Client: My target is a bacterial DUF262 domain-containing protein: MDASTTVKGIFYGNKIRVPNYQRAYSWDTPSANFNGKTHTDVFLEDLENHINSGISTPYYFGHFLFAEKDDGIFDVIDGQQRLTTIVIFLSALFSKIKSNRKLTDDEEGFFENMIHRGVNYAFSTVDYDDQFFKDYVINQSSRSKAKLDTDSSKRIADAFDYFTKKLLKRKMIISIKYCKRL

My starting design is a 63-residue minibinder: MSRIERRIKKLADYFRHEGLDVFYEYDKKKKAVNFILKKDGRVYSRLYLYEENDRFFYQTPLR

The predicted pose of the binder on its target:
């Protein structure tokens, strides 16, 4: 048996935050001026390879370590870049699905566990990027208000735009496979 | 019931509510528990929870 954990198994209905002593989001995304592999491209490629392999178990995103700070609130100690990328990808994925149909009850529960229910957010990044993250990635209707103040916020936006573009080209049946294998 | 035992019960109830079959191996001396979560007879996920200095930590397994 592989040592895997579902994406749902990361949060458990808890809130997870990137504590401020962690470095800011640093993953790169393909651009017109770079033809090498980037972190976000490798992330998507690895996930697609797993889905296409016919393996029915959830994808293994590597080791994560979390420490309780308050009841129901955990700091990510290890894996924060990967976790942030997972949340960015999920937000883009759910946006794609919602643009085509209403979420099922299971999908709605998954969304609430990983993204938000109303104003209660499951994930927070470092304080100085968190409002941008919520405006640009999570509450996409608020995107016009998002202020691009930091290099890490630019990398967050680039990652979200990249995943959105890639998912736009995918058929809905493939998008649903992503939900089922996370 | 100890603090970790209450947390184990809370997590087990949560996972069962999510439709998973919950199995766990609790080590009382280490204040640690290894959850094995199954769906349709197959291992779906694993989670390691431990208590240290009155804080809970949890982690995914190494490959």
């Amino acid at each position: 048996m592989d040592a895997s954990t579902t994406v749902k198994g990361i949060f458990y209905g808890n809130k997870i935050r990137v504590p401020n002593y962690q470095r800011a989001y640093s993953w790169d995304t393909p651009s017109a001026n770079f033809n090498g592999k980037t972190h976000t491209d490798v992330f998507l490629e690895d996930l697609e390879n797993h889905i296409n392999s016919g393996i029915s178990t959830p994808y293994y995103f590597g080791h994560f370590l979390f420490a309780e700070k308050d009841d129901g609130i955990f700091d990510v100690i290890d894996g924060q870049q990967r976790l942030t990328t997972i949340v960015i990808f999920l937000s883009a994925l759910f946006s794609k699905i919602k643009s085509n149909r209403k979420l099922t009850d299971d999908e709605e529960g998954f969304f609430e566990n990983m993204i938000h229910r109303g104003v209660n957010y499951a994930f927070s990044t470092v304080d100085y990027d968190d409002q941008f993250f919520k405006d640009y990635v999570i509450n996409q209707s608020s995107r016009s208000k998002a202020k691009l103040d930091t290099d890490s916020s630019k990398r967050i936006a680039d990652a979200f735009d990249y995943f959105t573009k890639k998912l736009l080209k995918r058929k809905m049946i493939i998008s649903i496979k992503y939900c089922k294998r996370l | 019931m100890s603090r970790i035992e209450r947390r184990i019960k809370k997590l087990a109830d949560y996972f069962r509510h999510e439709g998973l079959d919950v199995f766990y191996e609790y080590d009382k001396k280490k204040k640690a528990v290894n959850f094995i979560l199954k769906k349709d007879g197959r291992v779906y996920s694993r989670l390691y929870l431990y208590e240290e200095n009155d804080r809970f930590f949890y982690q995914t397994p190494l490959r």

Where does it sit?

Consultant: Binder strand 4 pairs, backbone to backbone, with target F64, F66 and E68. Binder helix 1 adds salt bridges and rests against target Y12. All contacts and outcomes here are computed from the interfaces of predicted structures, not measured.

Client: How does changing the binder by F15->Q/L47->I/Q59->D affect the favourability of binding?

Consultant: It is predicted to go down. Binder F15 and L47 originally pack against target Y12, while Q59 hydrogen-bonds to target H63. The mutant cannot be placed reliably, so no single cause emerges. The start remains the parent sequence, the one we build on.

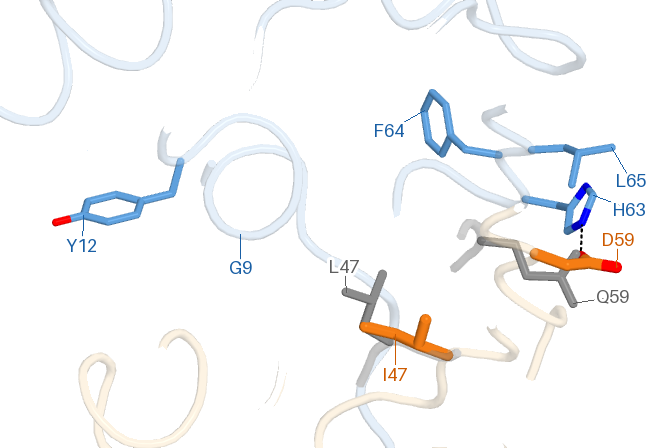
Q59->D and L47->I near target Y12, H63 and L65, with old side chains gray, new ones orange and target residues blue. These views use one predicted model apiece and draw its polar contacts as dashes; the text follows the consensus of the predictions, so the two can differ.

Client: True or false: F57->M/Y58->V/L62->I binds about as well as the parent sequence?

Consultant: False; it is predicted to bind far worse, with no dependable pose. Binder Y58 lies against target I10, Y12, F66 and F74, a spread that valine probably cannot cover. Altering the packing on target A67 and H63 may also contribute.

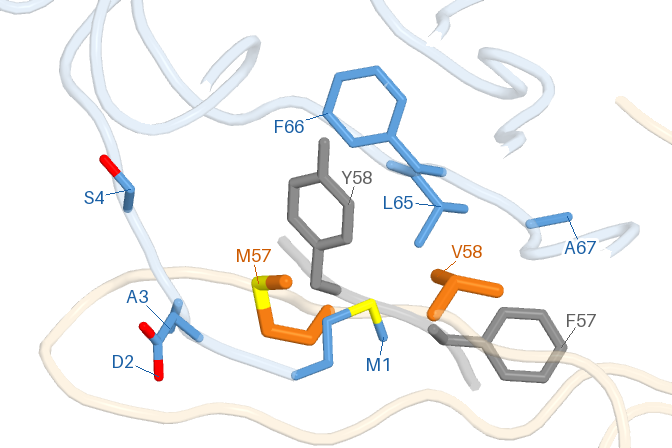
Y58->V and F57->M, with target M1 to S4 and L65 to A67.

Client: Is Q59->L/P61->Q a help, a hindrance or neither?

Consultant: A large predicted hindrance. Leucine cannot keep binder Q59's hydrogen bond to target H63, and replacing P61 may disturb its backbone bond to target Y60. Without a trustworthy pose, this is conjecture.

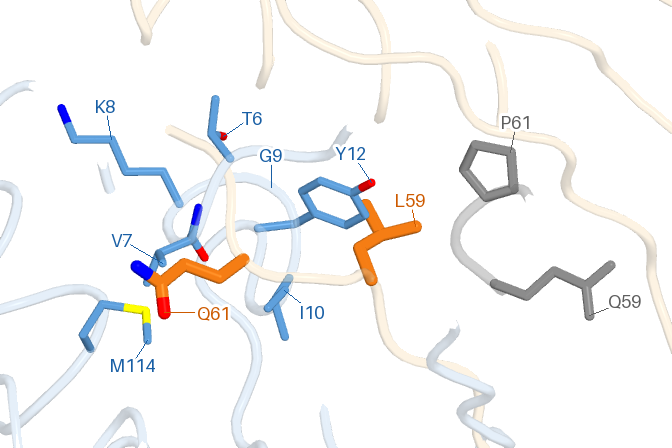
P61->Q and Q59->L laid onto the earlier pose, with target T6 to I10 and Y12.

Client: What does F15->Q/T60->I/P61->Q do to the favourability of binding?

Consultant: It goes up in the prediction, making this the parent sequence. Binder I60 gives up threonine's side-chain hydrogen bonds, keeps its backbone pairing with target F64, and packs against target T5 and F66. Binder Q15 bonds to the backbone of target A3, and Q61 rests on target Y60.

The pose shifts: binder L62 reaches target T6 and V7, R55 gains a salt bridge to target D75, and R3 loses its bridge to target E68. A more hydrophobic strand face plausibly helps, although no change is isolated.

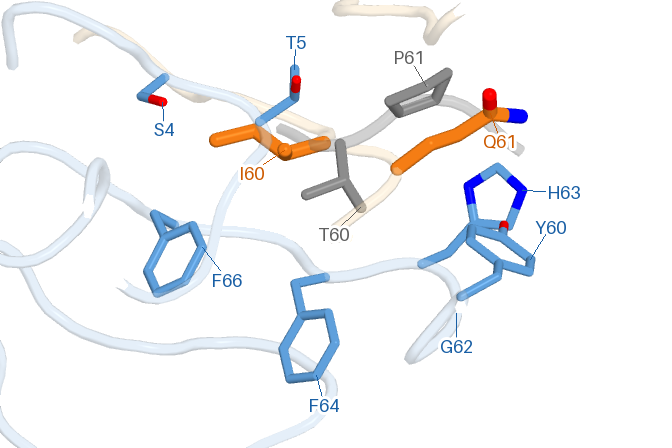
T60->I and P61->Q among target T5, Y60, F64 and F66.

Client: Claim: L11->V/Q15->F/Q61->P and this parent sequence bind about equally. True?

Consultant: False; modelled binding is far worse, in a different pose. Binder L11 and Q15 lose their hold on target A3, and V11 only grazes target L65 and I77. Neither F15 nor P61 finds a steady partner, suggesting that both helix and strand lose support.

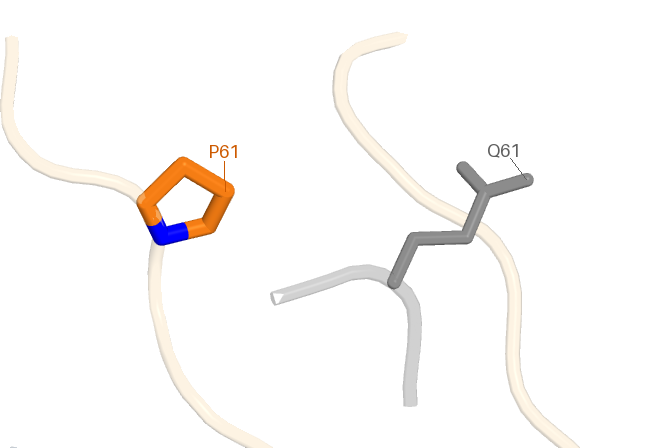
Q61->P with the old binder laid onto the new pose, and no target residue near enough to draw.

Client: Your verdict on S45->D/Y58->W?

Consultant: A major hindrance, as computed, leaving no reliable placement. Binder S45 sits against target T5, and Y58 against target M1 and F74. A charge at the former or a larger ring at the latter may fit poorly.

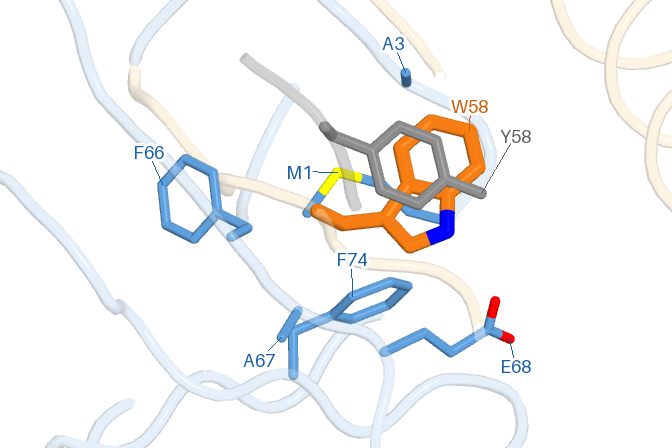
Y58->W laid onto the earlier pose, with target M1, F66 and F74.

Client: How does binding respond to Y50->S/F56->L?

Consultant: Its predicted favourability drops sharply. Binder Y50 only brushes target L65, while F56 pairs and packs with target E68. Removing both rings might undermine the binder's sheet, but the mutant's pose is too uncertain to tell.

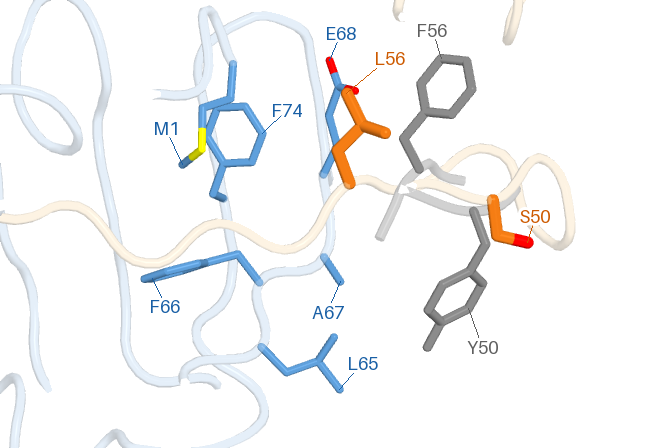
F56->L and Y50->S laid onto the earlier pose, near target L65 to E68.

Client: True or false: R7->K/Y48->R/Q59->L roughly matches the parent sequence?

Consultant: False; it is expected to bind far worse and has no convincing pose. Lysine retains the charge that binder R7 offers target E68, Y48 has no steady target contact, and Q59 merely skims target H63 to L65. These contacts do not explain the loss.

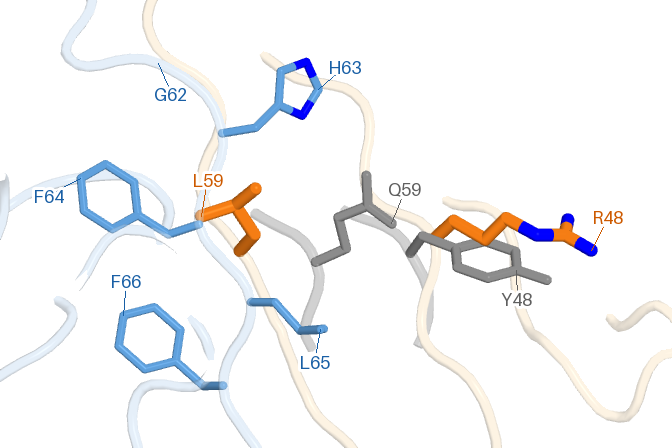
Q59->L and Y48->R laid onto the earlier pose, beside target G62 to F66.

Client: Does R7->K/L62->E help or hinder?

Consultant: It hinders predicted binding. Binder K7 still forms a salt bridge with target E68 and adds target D71. However, L62 nestles among target T6, V7, I10, F61 and F64, whereas E62 meets target Y60 in a shifted pose. That largely hydrophobic patch probably disfavours a carboxylate.

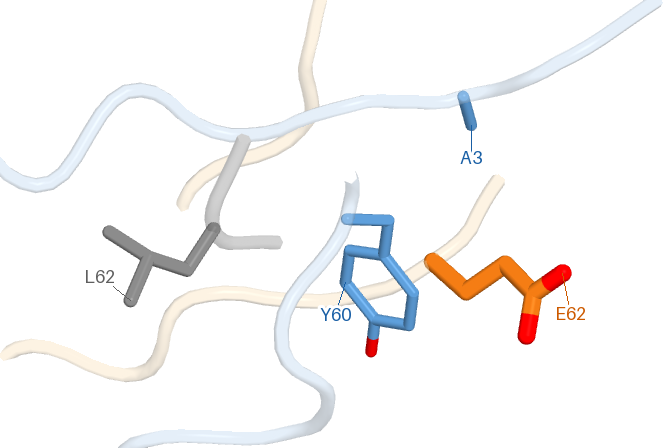
L62->E with the old binder laid onto the new pose, showing target A3 and Y60.

Client: How is the favourability of binding affected by Y14->A/Q15->R/F57->L?

Consultant: It falls steeply in the model, with no clear placement. Binder Y14 packs against target D2, Q15 bonds to target A3, and F57 covers target A67. Lost aromatic surface or a bulky new charge could be responsible.

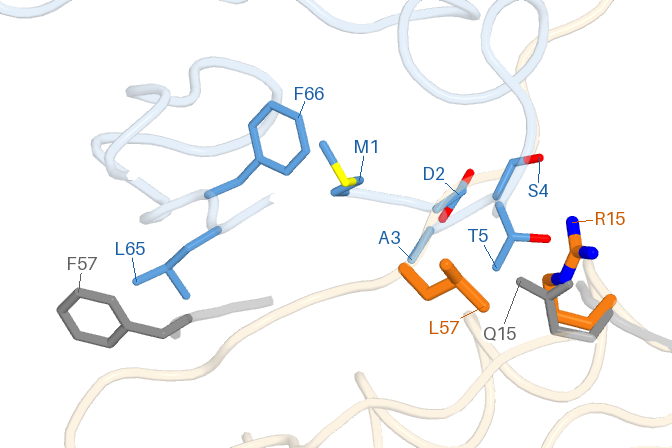
F57->L and Q15->R laid onto the earlier pose, with target M1 to T5, L65 and F66.

Client: Claim: F57->M/I60->E/R63->T binds about like the parent sequence. True or false?

Consultant: False; predicted binding is far worse and the pose unresolved. Glutamate puts a charge where binder I60 meets target T5 and F66, which is probably costly. The other changes may disturb packing on target A67 and backbone pairing with target T5 and V7.

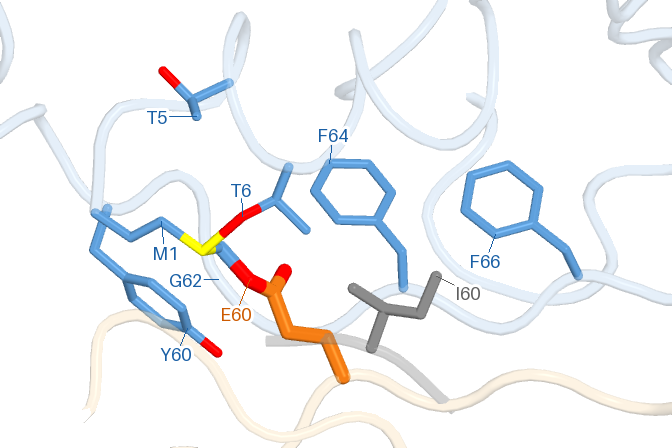
I60->E with target T5, F64 and F66.

Client: Help, hindrance or neither: F56->L/Q59->D/Q61->P?

Consultant: Neither, really, by prediction, so the parent sequence stays. Binder L56 preserves the pairing and packing with target E68, D59 hydrogen-bonds to target H63, and P61 lies against target Y60 and H63. Each change also occurs in an earlier losing mutant, so context appears to matter.

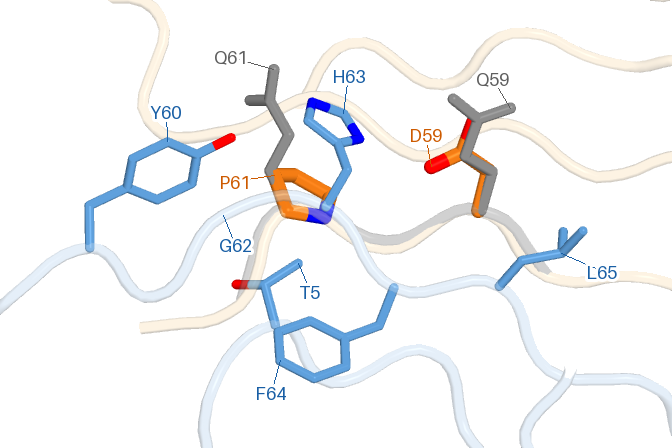
Q61->P and Q59->D beside target Y60, H63 and L65.

Client: What happens to the favourability of binding with Y44->W/Q59->L?

Consultant: It is predicted to rise, and both changes carry forward. Binder L59 packs against target H63 and L65, which glutamine hardly reaches, while W44, like the tyrosine before it, only skims the target. Hydrophobic packing is a plausible explanation, though Q59->L also appears in two much poorer mutants and cannot take sole credit.

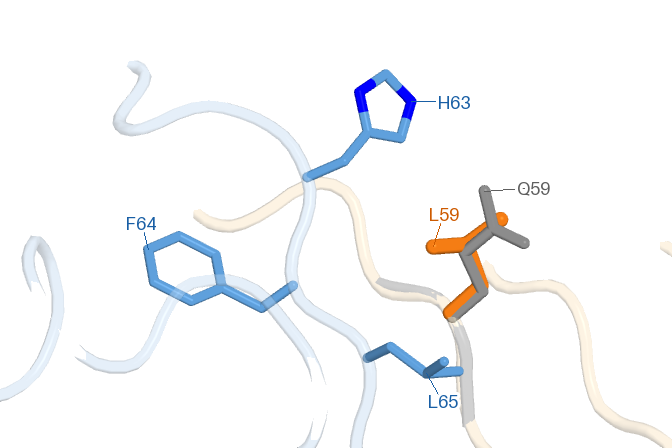
Q59->L with target H63, F64 and L65.

Client: True or false: L11->V/I60->T leaves binding about the same?

Consultant: False; it is computed to be far worse, without a credible pose. Both side chains shrink, probably weakening the packing of binder L11 on target A3 and of I60 on target T5 and F66.

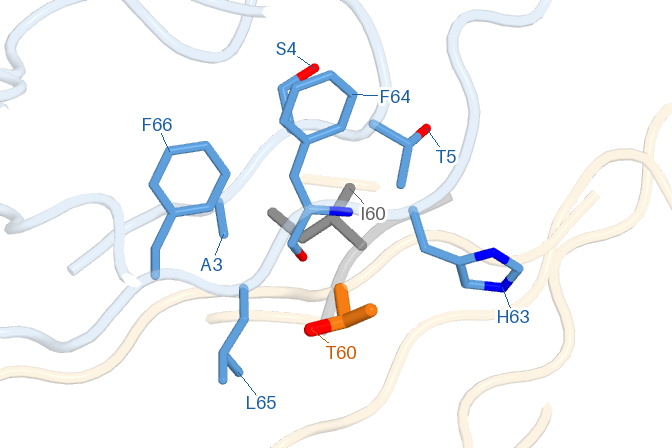
I60->T laid onto the earlier pose, near target T5, F64 and F66.

Client: What is your verdict on L47->I/F57->Y/R63->H?

Consultant: A predicted help, and it becomes the parent sequence. Binder I47 packs against target T5, which leucine only brushes, and W44 gains a hydrogen bond there. Binder Y57 still covers target A67. Binder H63 keeps the backbone pairing with target T5 and V7, trading arginine's bond to target P58 for packing on target Y60. A closer fit around target T5 may contribute, but the changes act together.

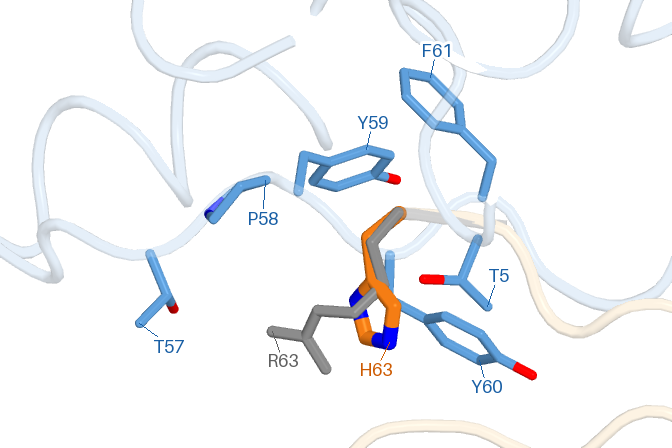
R63->H with target T5, P58 and Y60.

Client: How does R7->K/K29->R affect binding?

Consultant: Its predicted favourability is essentially unaffected, so neither change is kept. Binder K7 maintains the salt bridge to target E68, although F56 loses its packing there and Y58 its hydrogen bond. Binder position 29, in a loop, has no steady target contact either way.

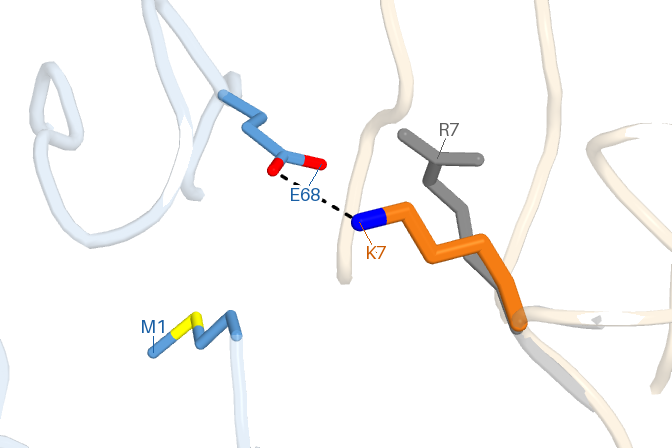
R7->K with target M1 and E68.

Client: Claim: R7->H/H63->F and the parent sequence bind about equally. True or false?

Consultant: False; the mutant is predicted to bind far worse. Binder H7 hydrogen-bonds to target D70 instead of bridging to target E68. Binder F63 just grazes target Y60, and the pairing with target T5 and V7 is gone. The helix moves from target D2 to S4 toward target G9 and Y12, suggesting that the original anchors help hold the pose.

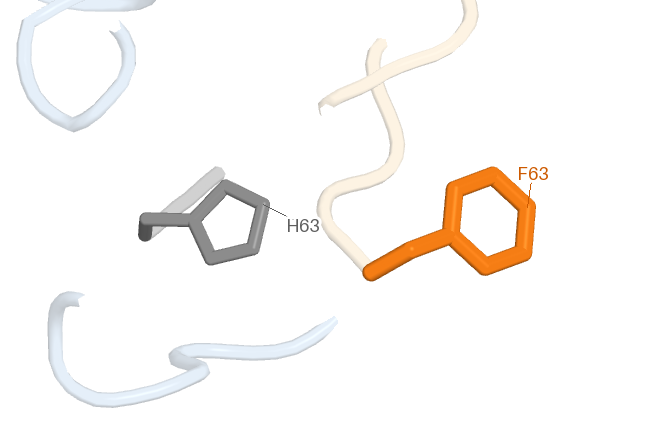
H63->F with the old binder laid onto the new pose, and no target residue within drawing range.

Client: Which design comes out best overall?

Consultant: The one carrying F15->Q/Y44->W/L47->I/F57->Y/Q59->L/T60->I/P61->Q/R63->H. It has a confidently modelled interface and is predicted to bind far better than the start. Its sequence is: MSRIERRIKKLADYQRHEGLDVFYEYDKKKKAVNFILKKDGRVWSRIYLYEENDRFYYLIQLH

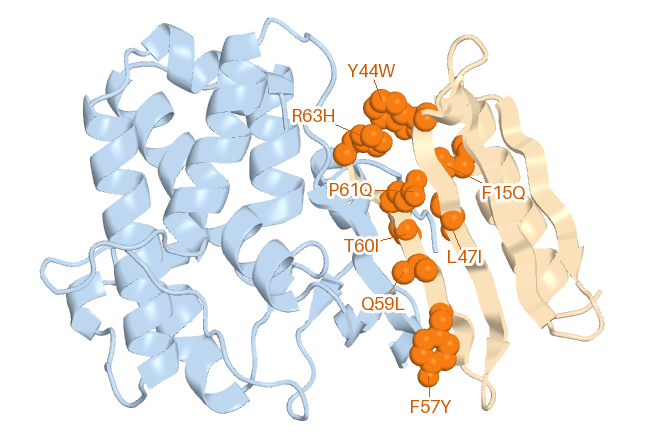
The whole final complex, with the target pale blue, the binder pale orange and side chains that differ from the start as orange spheres.

Client: So what does this target want from a binder?

Consultant: The predictions favour a strand, binder positions 56 to 63, whose backbone pairs along target F61 to E68 and with target T5 and V7. They favour hydrophobic side chains along it: L59 against target H63 and L65, I60 on target F66, and L62 among target I10, F64 and F66. The best design also has aromatic rings at binder 57 and 58, and histidine at 63 against target Y60.

Around that strand, they favour a positive charge at binder 7 for target E68, R55 for target D75, L11 and Q15 for target A3, and W44, S45 and I47 around target T5. Binder positions 56, 59 and 61 show some latitude, depending on context.

They argue against acidic residues at binder 45, 60 and 62, shortening L11, replacing Y58, or removing the ring at 57. Each warning comes from mutants with several changes, so the individual effects remain inferences.